# Mutating a nanobody against an HP0495 family protein

The target is an HP0495 family protein from Desulfogranum: MKKKTLNIPVEGCKPEISYPCLWQYKIIGTDRDSIIDAVMDLLPTTDHLLANSHTSSGGRYVSMNLELVVQSEEQRLSLYDQLVKNPVIKIVL

The starting nanobody, numbered sequentially along the chain, is: QVQLQESGGGLVQAGGSLRLSCAASGTISSLGRMGWYRQAPGKERELVAGISREGTAFYADSVKSRFTISRDNAKNTVYLQMNSLKPEDTAVYYCAADEYRSSVLDYWGQGTQVTVSS

Predicted complex (target, then binder):
């Protein structure tokens, strides 16, 4: 779903993203191996880096950073959408 | 089981250059993806540069054109050439790697300090 993110006071402050660029998604869920499998299914041949990040809820949640070069806004938003839709993933930032 | 050891850090004046090396040792079949991360005091660790097994490099915007990552797969070593250094590049630099066919950077070095004075 397209989200309305701008109004007149804020529209002048939104930076433009120049593609291609290195992008980070922070992926939060409850099971590390499930998150790894979800990323591998989504990006089987695309160069990316996946690493653990901070555990924020006393070890109940796993946080991972996914970093890759995105070629377009369409790719960036499509990847976001596919990550958010995966039931093993609780939050994507 | 696998150990990564960084070297080449040190003190350098702004505008100067350093070359970091990261050698892998221990029980490994081959390295997969590798990266350099850095962490300044009070900040989260951030990706500086990554490189695929095939040699495709990625860079954080803040270091593009100034830093070059490269690898020598025969030596299980990754390098970071850092040119035009700035005081904001001051950090501990960590090497990270996965094994081939692994999808997660599970091997981390202990870090090497880079300090850029003005």
């Amino acid at each position: 779903m397209k989200k309305k993110t701008l109004n007149i006071p804020v529209e002048g402050c939104k930076p433009e993203i120049s593609y291609p660029c290195l992008w980070q998604y922070k992926i939060i869920g409850t099971d590390r191996d499930s998150i790894i499998d979800a990323v591998m299914d989504l990006l089987p041949t695309t160069d990316h880096l996946l690493a653990n990040s901070h555990t924020s809820s006393g070890g109940r949640y796993v946080s991972m950073n996914l970093e890759l070069v995105v070629q377009s806004e369409e790719q960036r938003l499509s990847l976001y959408d596919q990550l958010v839709k995966n039931p093993v993933i609780k939050i994507v930032l | 089981q696998v150990q990564l050891q960084e070297s080449g850090g040190g003190l350098v004046q702004a505008g100067g250059s350093l070359r970091l090396s990261c050698a892998a040792s221990g029980t490994i079949s081959s390295l997969g993806r590798m990266g350099w991360y850095r962490q300044a005091p009070g900040k989260e660790r951030e990706l500086v540069a990554g490189i695929s097994r095939e040699g495709t490099a990625f860079y954080a915007d803040s270091v593009k054109s100034r830093f070059t990552i490269s690898r020598d797969n025969a030596k299980n070593t990754v390098y970071l050439q850092m040119n035009s250094l700035k005081p904001e590049d001051t950090a501990v630099y960590y090497c990270a790697a996965d094994e081939y066919r692994s999808s997660v950077l599970d091997y981390w070095g202990q870090g090497t300090q880079v300090t850029v004075s003005s």

All structures and binding effects here are computed predictions, not measurements.

## V104I

Val104, in the binder's CDR3, sits against the target's Arg32, Ile36, Leu50 and Met64. Introducing V104I increases the predicted affinity. Isoleucine keeps those neighbours and also reaches target Ala51, so its extra carbon probably fills this largely hydrophobic pocket better. This variant becomes the working design.

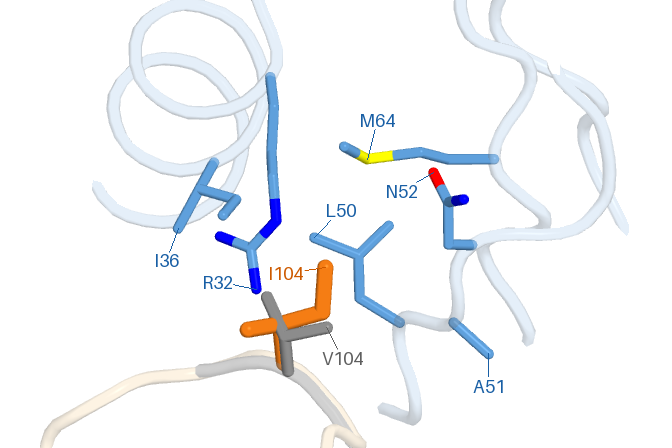
V104I among target Arg32, Ile36, Leu50, Ala51 and Met64, with the old side chain gray, the new one orange and target residues blue. Dashes in these pictures mark polar contacts in a single prediction; the text counts only contacts that most of the models share.

## Y100S

Tyr100, also in CDR3, has no consistent contact with the target. Under Y100S, predicted affinity goes up. Serine finds no partner either, so the contacts do not explain the gain. The working design now carries V104I+Y100S.

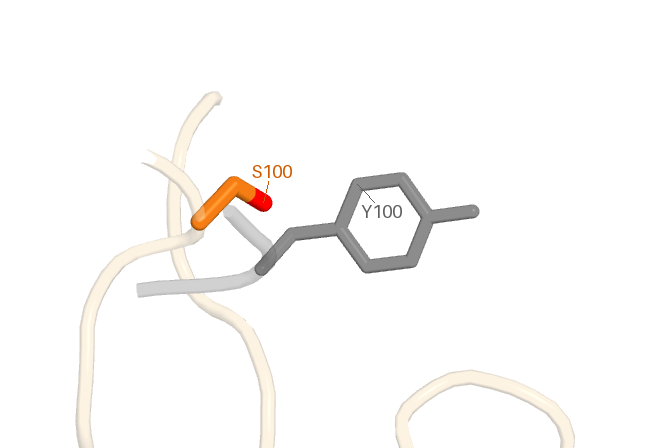
Y100S, with no target residue near enough to draw.

## S52G+F58P

In CDR2, Ser52 grazes target Asp47, while Phe58 spreads over target Leu22, Asp47, His48, Leu49 and Val69. The prediction for S52G+F58P is that binding is sharply down.

Gly52 has no stable contact, Pro58 retains only Leu22, and the binder's Asp61 leaves target Cys21. Lost hydrophobic cover is a plausible cause, although either mutation could also disturb the backbone. Neither is kept.

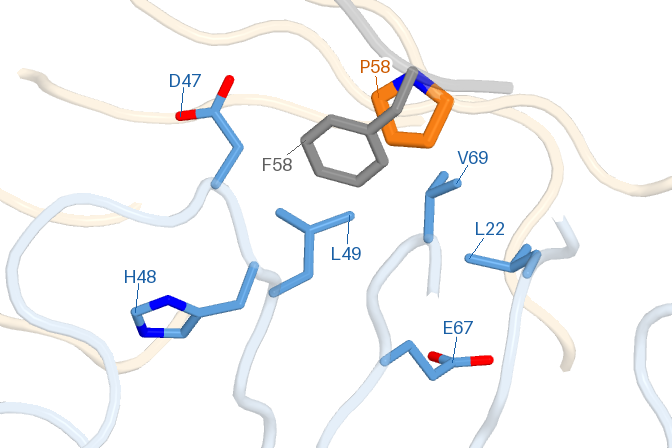
F58P beside target Leu22, Asp47, His48, Leu49 and Val69.

## D106G

Asp106 in CDR3 forms a salt bridge with Arg32, on a target helix. Introducing D106G greatly decreases the modelled affinity, and the nanobody can no longer be placed reliably. Glycine removes the negative charge and loosens the backbone, and either could matter. Asp106 stays.

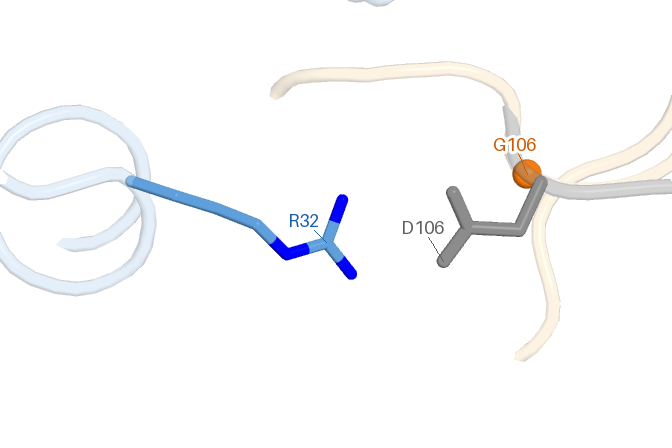
D106G and target Arg32, with the variant superimposed on the earlier design's pose.

## L105I

Leu105 in CDR3 lies against target Leu49 and Ala51, and its backbone hydrogen-bonds to that of target Leu50. Under L105I, computed affinity falls steeply, leaving no credible binding mode. Isoleucine is similarly hydrophobic but branches right beside the main chain, where it may interfere with the backbone pairing. The working design keeps leucine.

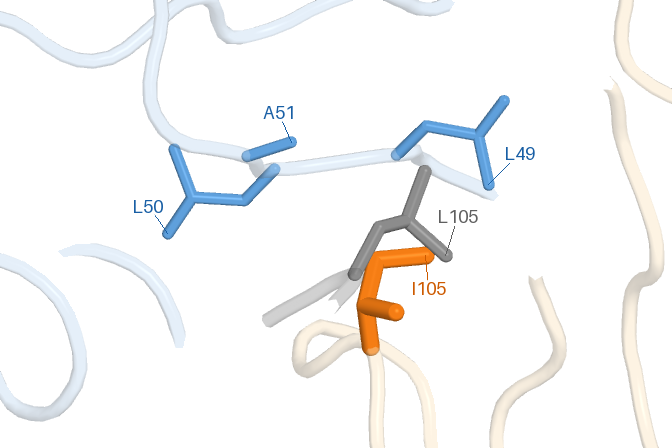
L105I alongside target Leu49, Leu50 and Ala51.

## S103V+D106Y

In CDR3, Ser103 rests on target Met40 and Asp106 pairs with target Arg32. For S103V+D106Y, the call is much weaker predicted binding, with no dependable docking geometry. Tyrosine cannot replace the salt bridge, which fits the D106G result, but valine may contribute too. Both are dropped.

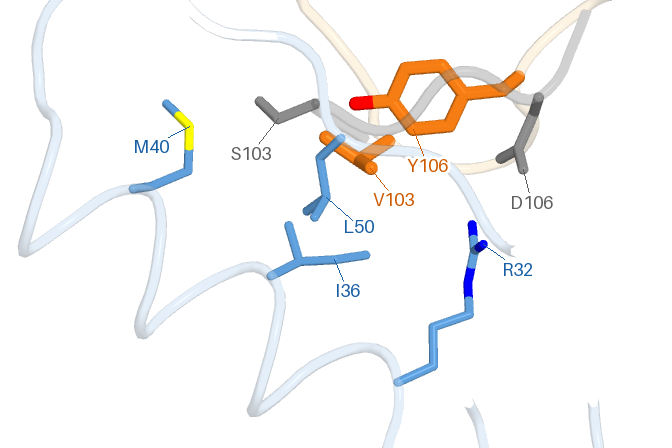
S103V+D106Y laid onto the earlier design's pose, near target Arg32, Ile36, Met40 and Leu50.

## R33D+F58L

Arg33 in CDR1 hydrogen-bonds to target His48 and leans on both it and Leu49, while the binder's Phe58 covers the patch around target Leu22, Leu49 and Val69. Introducing R33D+F58L severely decreases the expected affinity, and the complex becomes ill-defined.

Swapping a long, positive donor for a short acid is the more drastic chemistry, though the pair cannot tell us which mutation is responsible. The working design is unchanged.

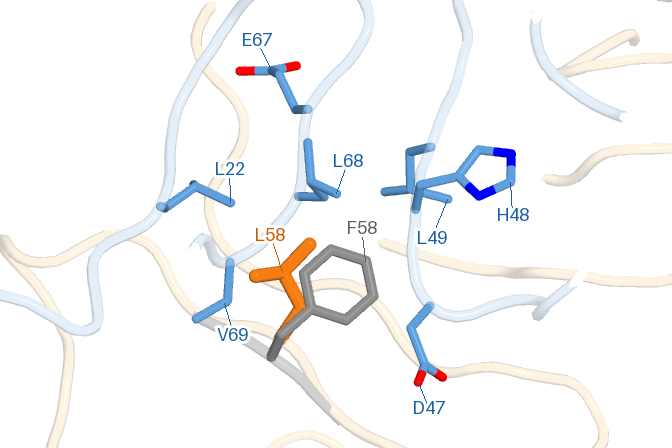
F58L overlaid on the earlier design's pose, among target residues including Leu22, Leu49 and Val69.

## F58N

Here Phe58 changes alone, at its seat on target Leu22, Asp47, His48, Leu49 and Val69. Under F58N, predicted affinity drops a long way, and no convincing pose emerges. A small polar amide is probably a poor cover for those leucine and valine side chains. Phe58 is retained.

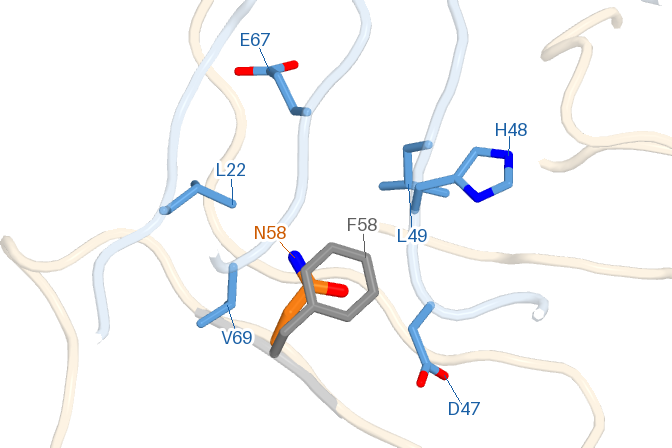
F58N on the earlier design's pose, facing target Leu22, Asp47, His48, Leu49 and Val69.

## G35L

Gly35, at the end of CDR1, just brushes target Leu49. The computed call for G35L is that binding is far down, with the nanobody's placement uncertain. Although leucine would suit that neighbour chemically, there is probably no room for it. Gly35 stays.

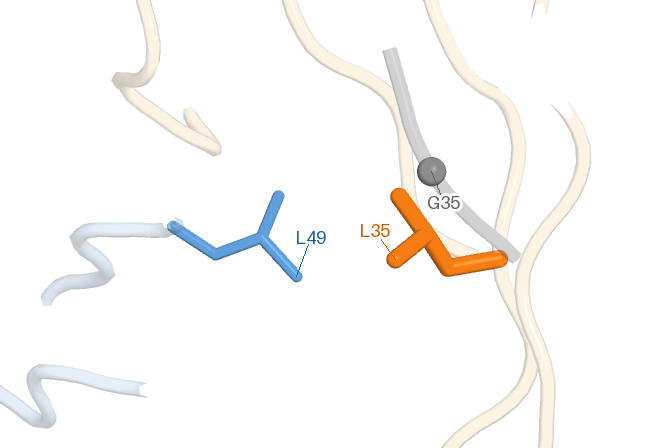
G35L next to target Leu49.

## S52N+S103Y

Ser52 in CDR2 only skims target Asp47, and Ser103 in CDR3 contacts target Met40. Introducing S52N+S103Y increases the modelled affinity.

Asn52 now hydrogen-bonds to Asp47, and Tyr103 spans the helical residues Ile36 and Met40 of the target, although binder Arg33 loses some packing against target His48. The longer amide and the broad ring both plausibly help, and this variant cannot divide the credit. Both join V104I+Y100S in the working design.

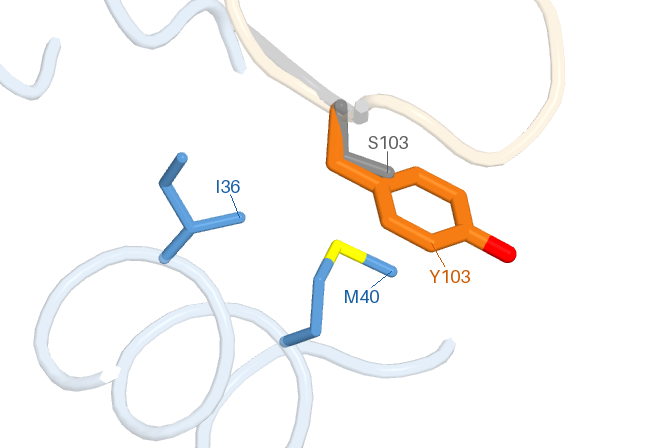
S103Y against target Ile36 and Met40.

## S102T

Ser102 in CDR3 makes only glancing contact with target Ile36. Under S102T, expected affinity goes down.

Threonine is just as peripheral, but contacts shift elsewhere. The binder's Asn52 trades its hydrogen bond to target Asp47 for one to Thr46, binder Arg33 also meets Thr46, and binder Phe58 leaves target Leu22. The cost may therefore be indirect, through a small repositioning. Ser102 is kept.

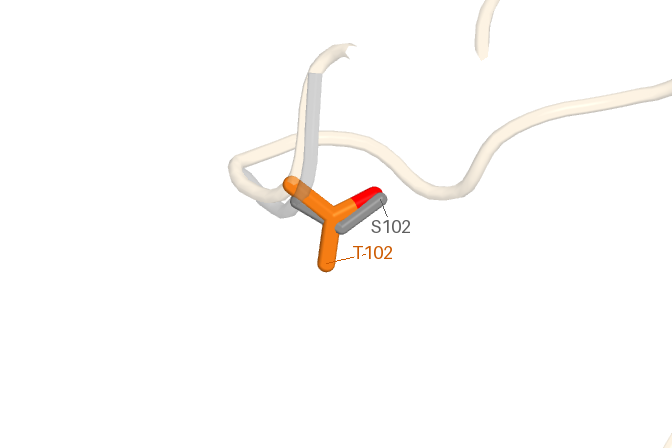
S102T, with no target residue close enough to appear.

## R33V+D98S

The binder's Arg33 hydrogen-bonds to both the backbone and side chain of target His48 and rests on Leu49; Asp98 in CDR3 has no regular target partner. For R33V+D98S, the prediction is that binding is down.

Val33 keeps only Leu49. Binder Asn52 and Tyr103 gain contacts with target Asp47, but binder Phe58 loses target Leu22 and His48, and binder Asp61 loses target Cys21. The missing arginine hydrogen bonds are a likely cause, though D98S may play a part. Neither is carried forward.

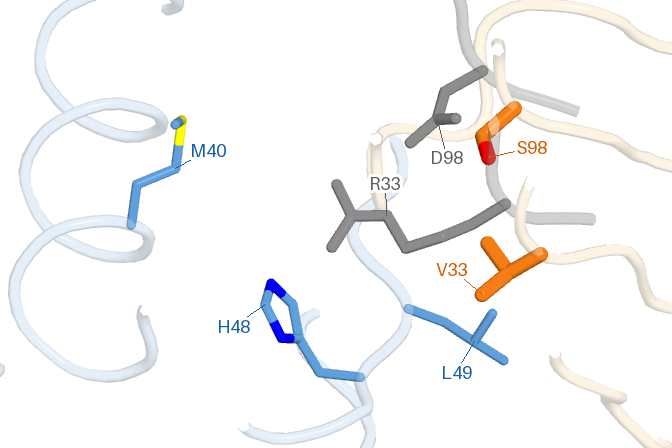
R33V+D98S with target Met40, His48 and Leu49.

## F58I

The binder's Phe58 still covers target Leu22, Asp47, His48, Leu49 and Val69. Introducing F58I leaves the predicted affinity about unchanged.

Ile58 touches only Leu49 and Val69, while binder Arg33 and Asn52 pick up target Thr46. Set beside F58N, this suggests that hydrophobicity matters more here than aromaticity, although the new contacts may compensate. With no clear gain, the working design keeps Phe58.

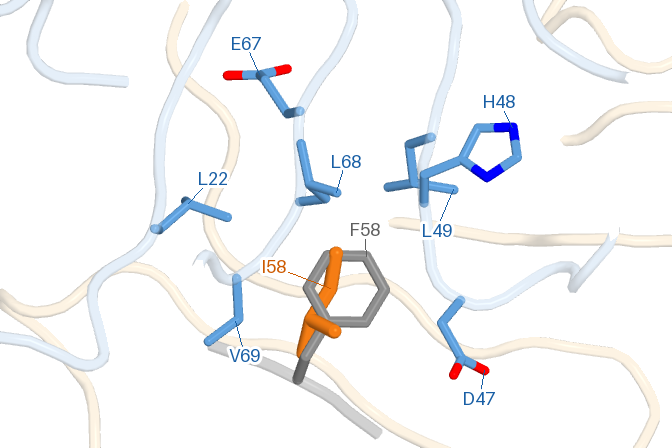
F58I amid target residues including Leu22, Leu49 and Val69.

## G35I+Y59H

Binder Gly35 lies just within reach of target Leu49, and Tyr59 in CDR2 lightly touches target Leu22 and Val69. Under G35I+Y59H, computed affinity plunges, and no trustworthy arrangement remains. Crowding at position 35 would agree with G35L, but the histidine's effect is not isolated. Both are discarded.

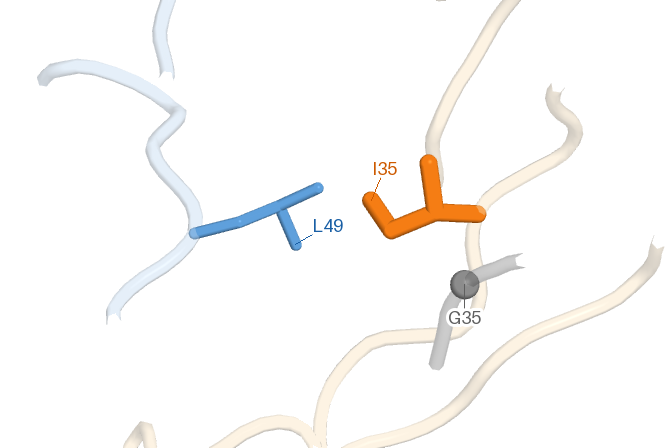
G35I beside target Leu49.

## R33L

This mutation changes only the binder's Arg33, which hydrogen-bonds to target His48 and lies on Leu49. The modelled call for R33L is that binding is sharply down, without a settled pose.

Leucine's side chain cannot donate hydrogen bonds, a deficit shared by the aspartate and valine tried here. Why the variant containing valine suffers less is unclear. Arg33 remains.

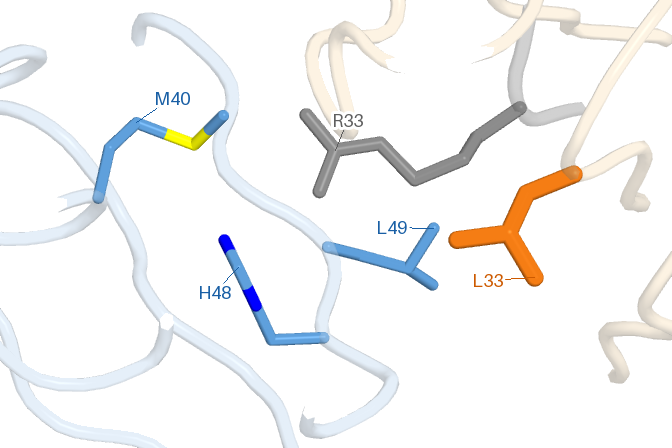
R33L near target Met40, His48 and Leu49.

## G50A

Gly50 in CDR2 makes marginal contact with target Leu49. Introducing G50A greatly decreases the predicted affinity, and the nanobody has no well-defined position. Since alanine adds only a methyl group, either the fit is probably very tight or the backbone needs glycine's freedom. The glycine is kept.

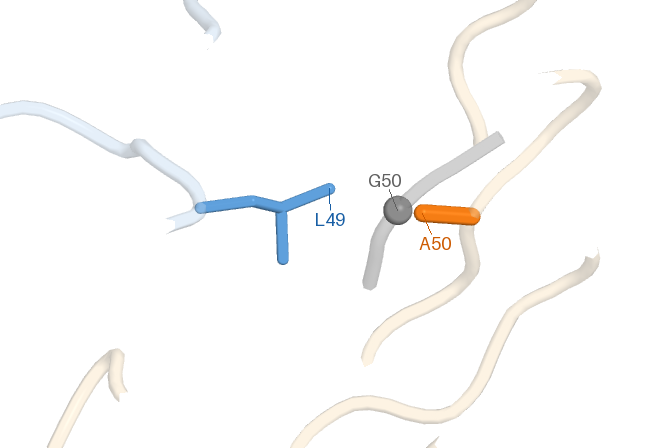
G50A next to target Leu49.

## G50P+Y59W

In CDR2, Gly50 grazes target Leu49, and Tyr59 grazes target Leu22 and Val69. Under G50P+Y59W, expected affinity goes far down.

Pro50 does pack against Leu49 and Trp59 against Leu22, while binder Asp61 loses target Cys21. Closer contact need not mean a better fit: proline may strain a site that also rejects alanine, though tryptophan could share the blame. Neither is adopted.

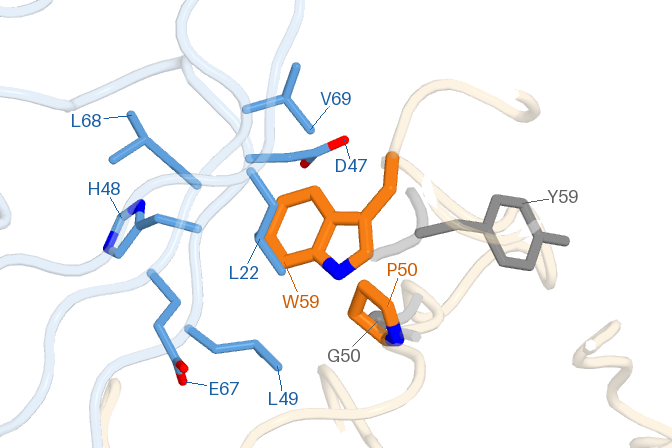
G50P+Y59W with target residues including Leu22, Leu49 and Val69.

## Y103L

Tyr103 in CDR3 lies across target Ile36 and Met40. For Y103L, the computed call is that binding is down. Leucine holds Met40 but loses Ile36, while binder Arg33 gains target Thr46. This single mutation supports a contribution from tyrosine itself, probably because its ring reaches both helix residues. Tyr103 stays.

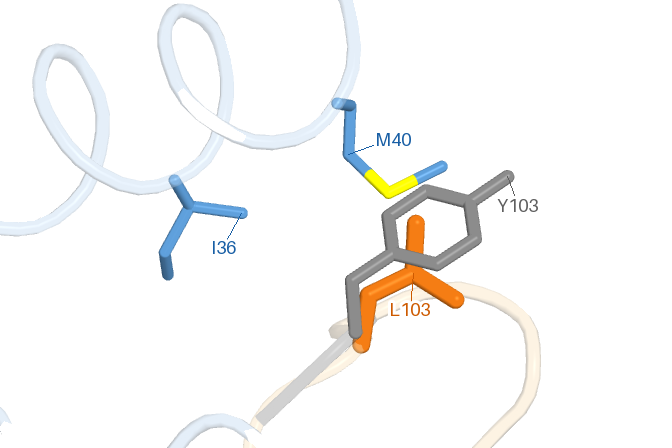
Y103L facing target Ile36 and Met40.

## The final design and what the target wants

The best design carries S52N+Y100S+S103Y+V104I. It is predicted to bind far better than the starting nanobody, and its interface is modelled with confidence.

Its sequence is: QVQLQESGGGLVQAGGSLRLSCAASGTISSLGRMGWYRQAPGKERELVAGINREGTAFYADSVKSRFTISRDNAKNTVYLQMNSLKPEDTAVYYCAADESRSYILDYWGQGTQVTVSS

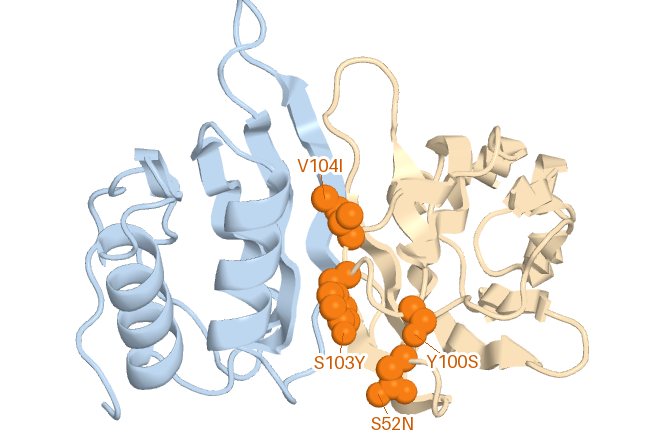
The final complex, with the target pale blue, the binder pale orange and side chains that differ from the start as orange spheres.

In CDR3, the predictions favor generous hydrophobic cover: a broad ring at 103 over target Ile36 and Met40, and isoleucine at 104 among target Ile36, Leu50, Ala51 and Met64. Next come leucine at 105, pairing its backbone with target Leu50, and aspartate at 106, opposite target Arg32. Serine is preferred to tyrosine at 100, for no reason evident in the contacts.

Around the target's Asp47, His48 and Leu49, they favor hydrogen-bond donors, namely binder Arg33 and possibly Asn52, together with a hydrophobic phenylalanine or isoleucine at 58. The framework adds contacts never tested by mutation: Arg45 with the backbone of target Asn52, Leu47 with target Leu22, Leu49 and Glu67, and Asp61 with target Cys21.

In the binder, the predictions argue against replacing Gly35 or Gly50, branching next to the backbone at 102 or 105, putting a small polar residue at 58, and giving up Arg33 or Asp106.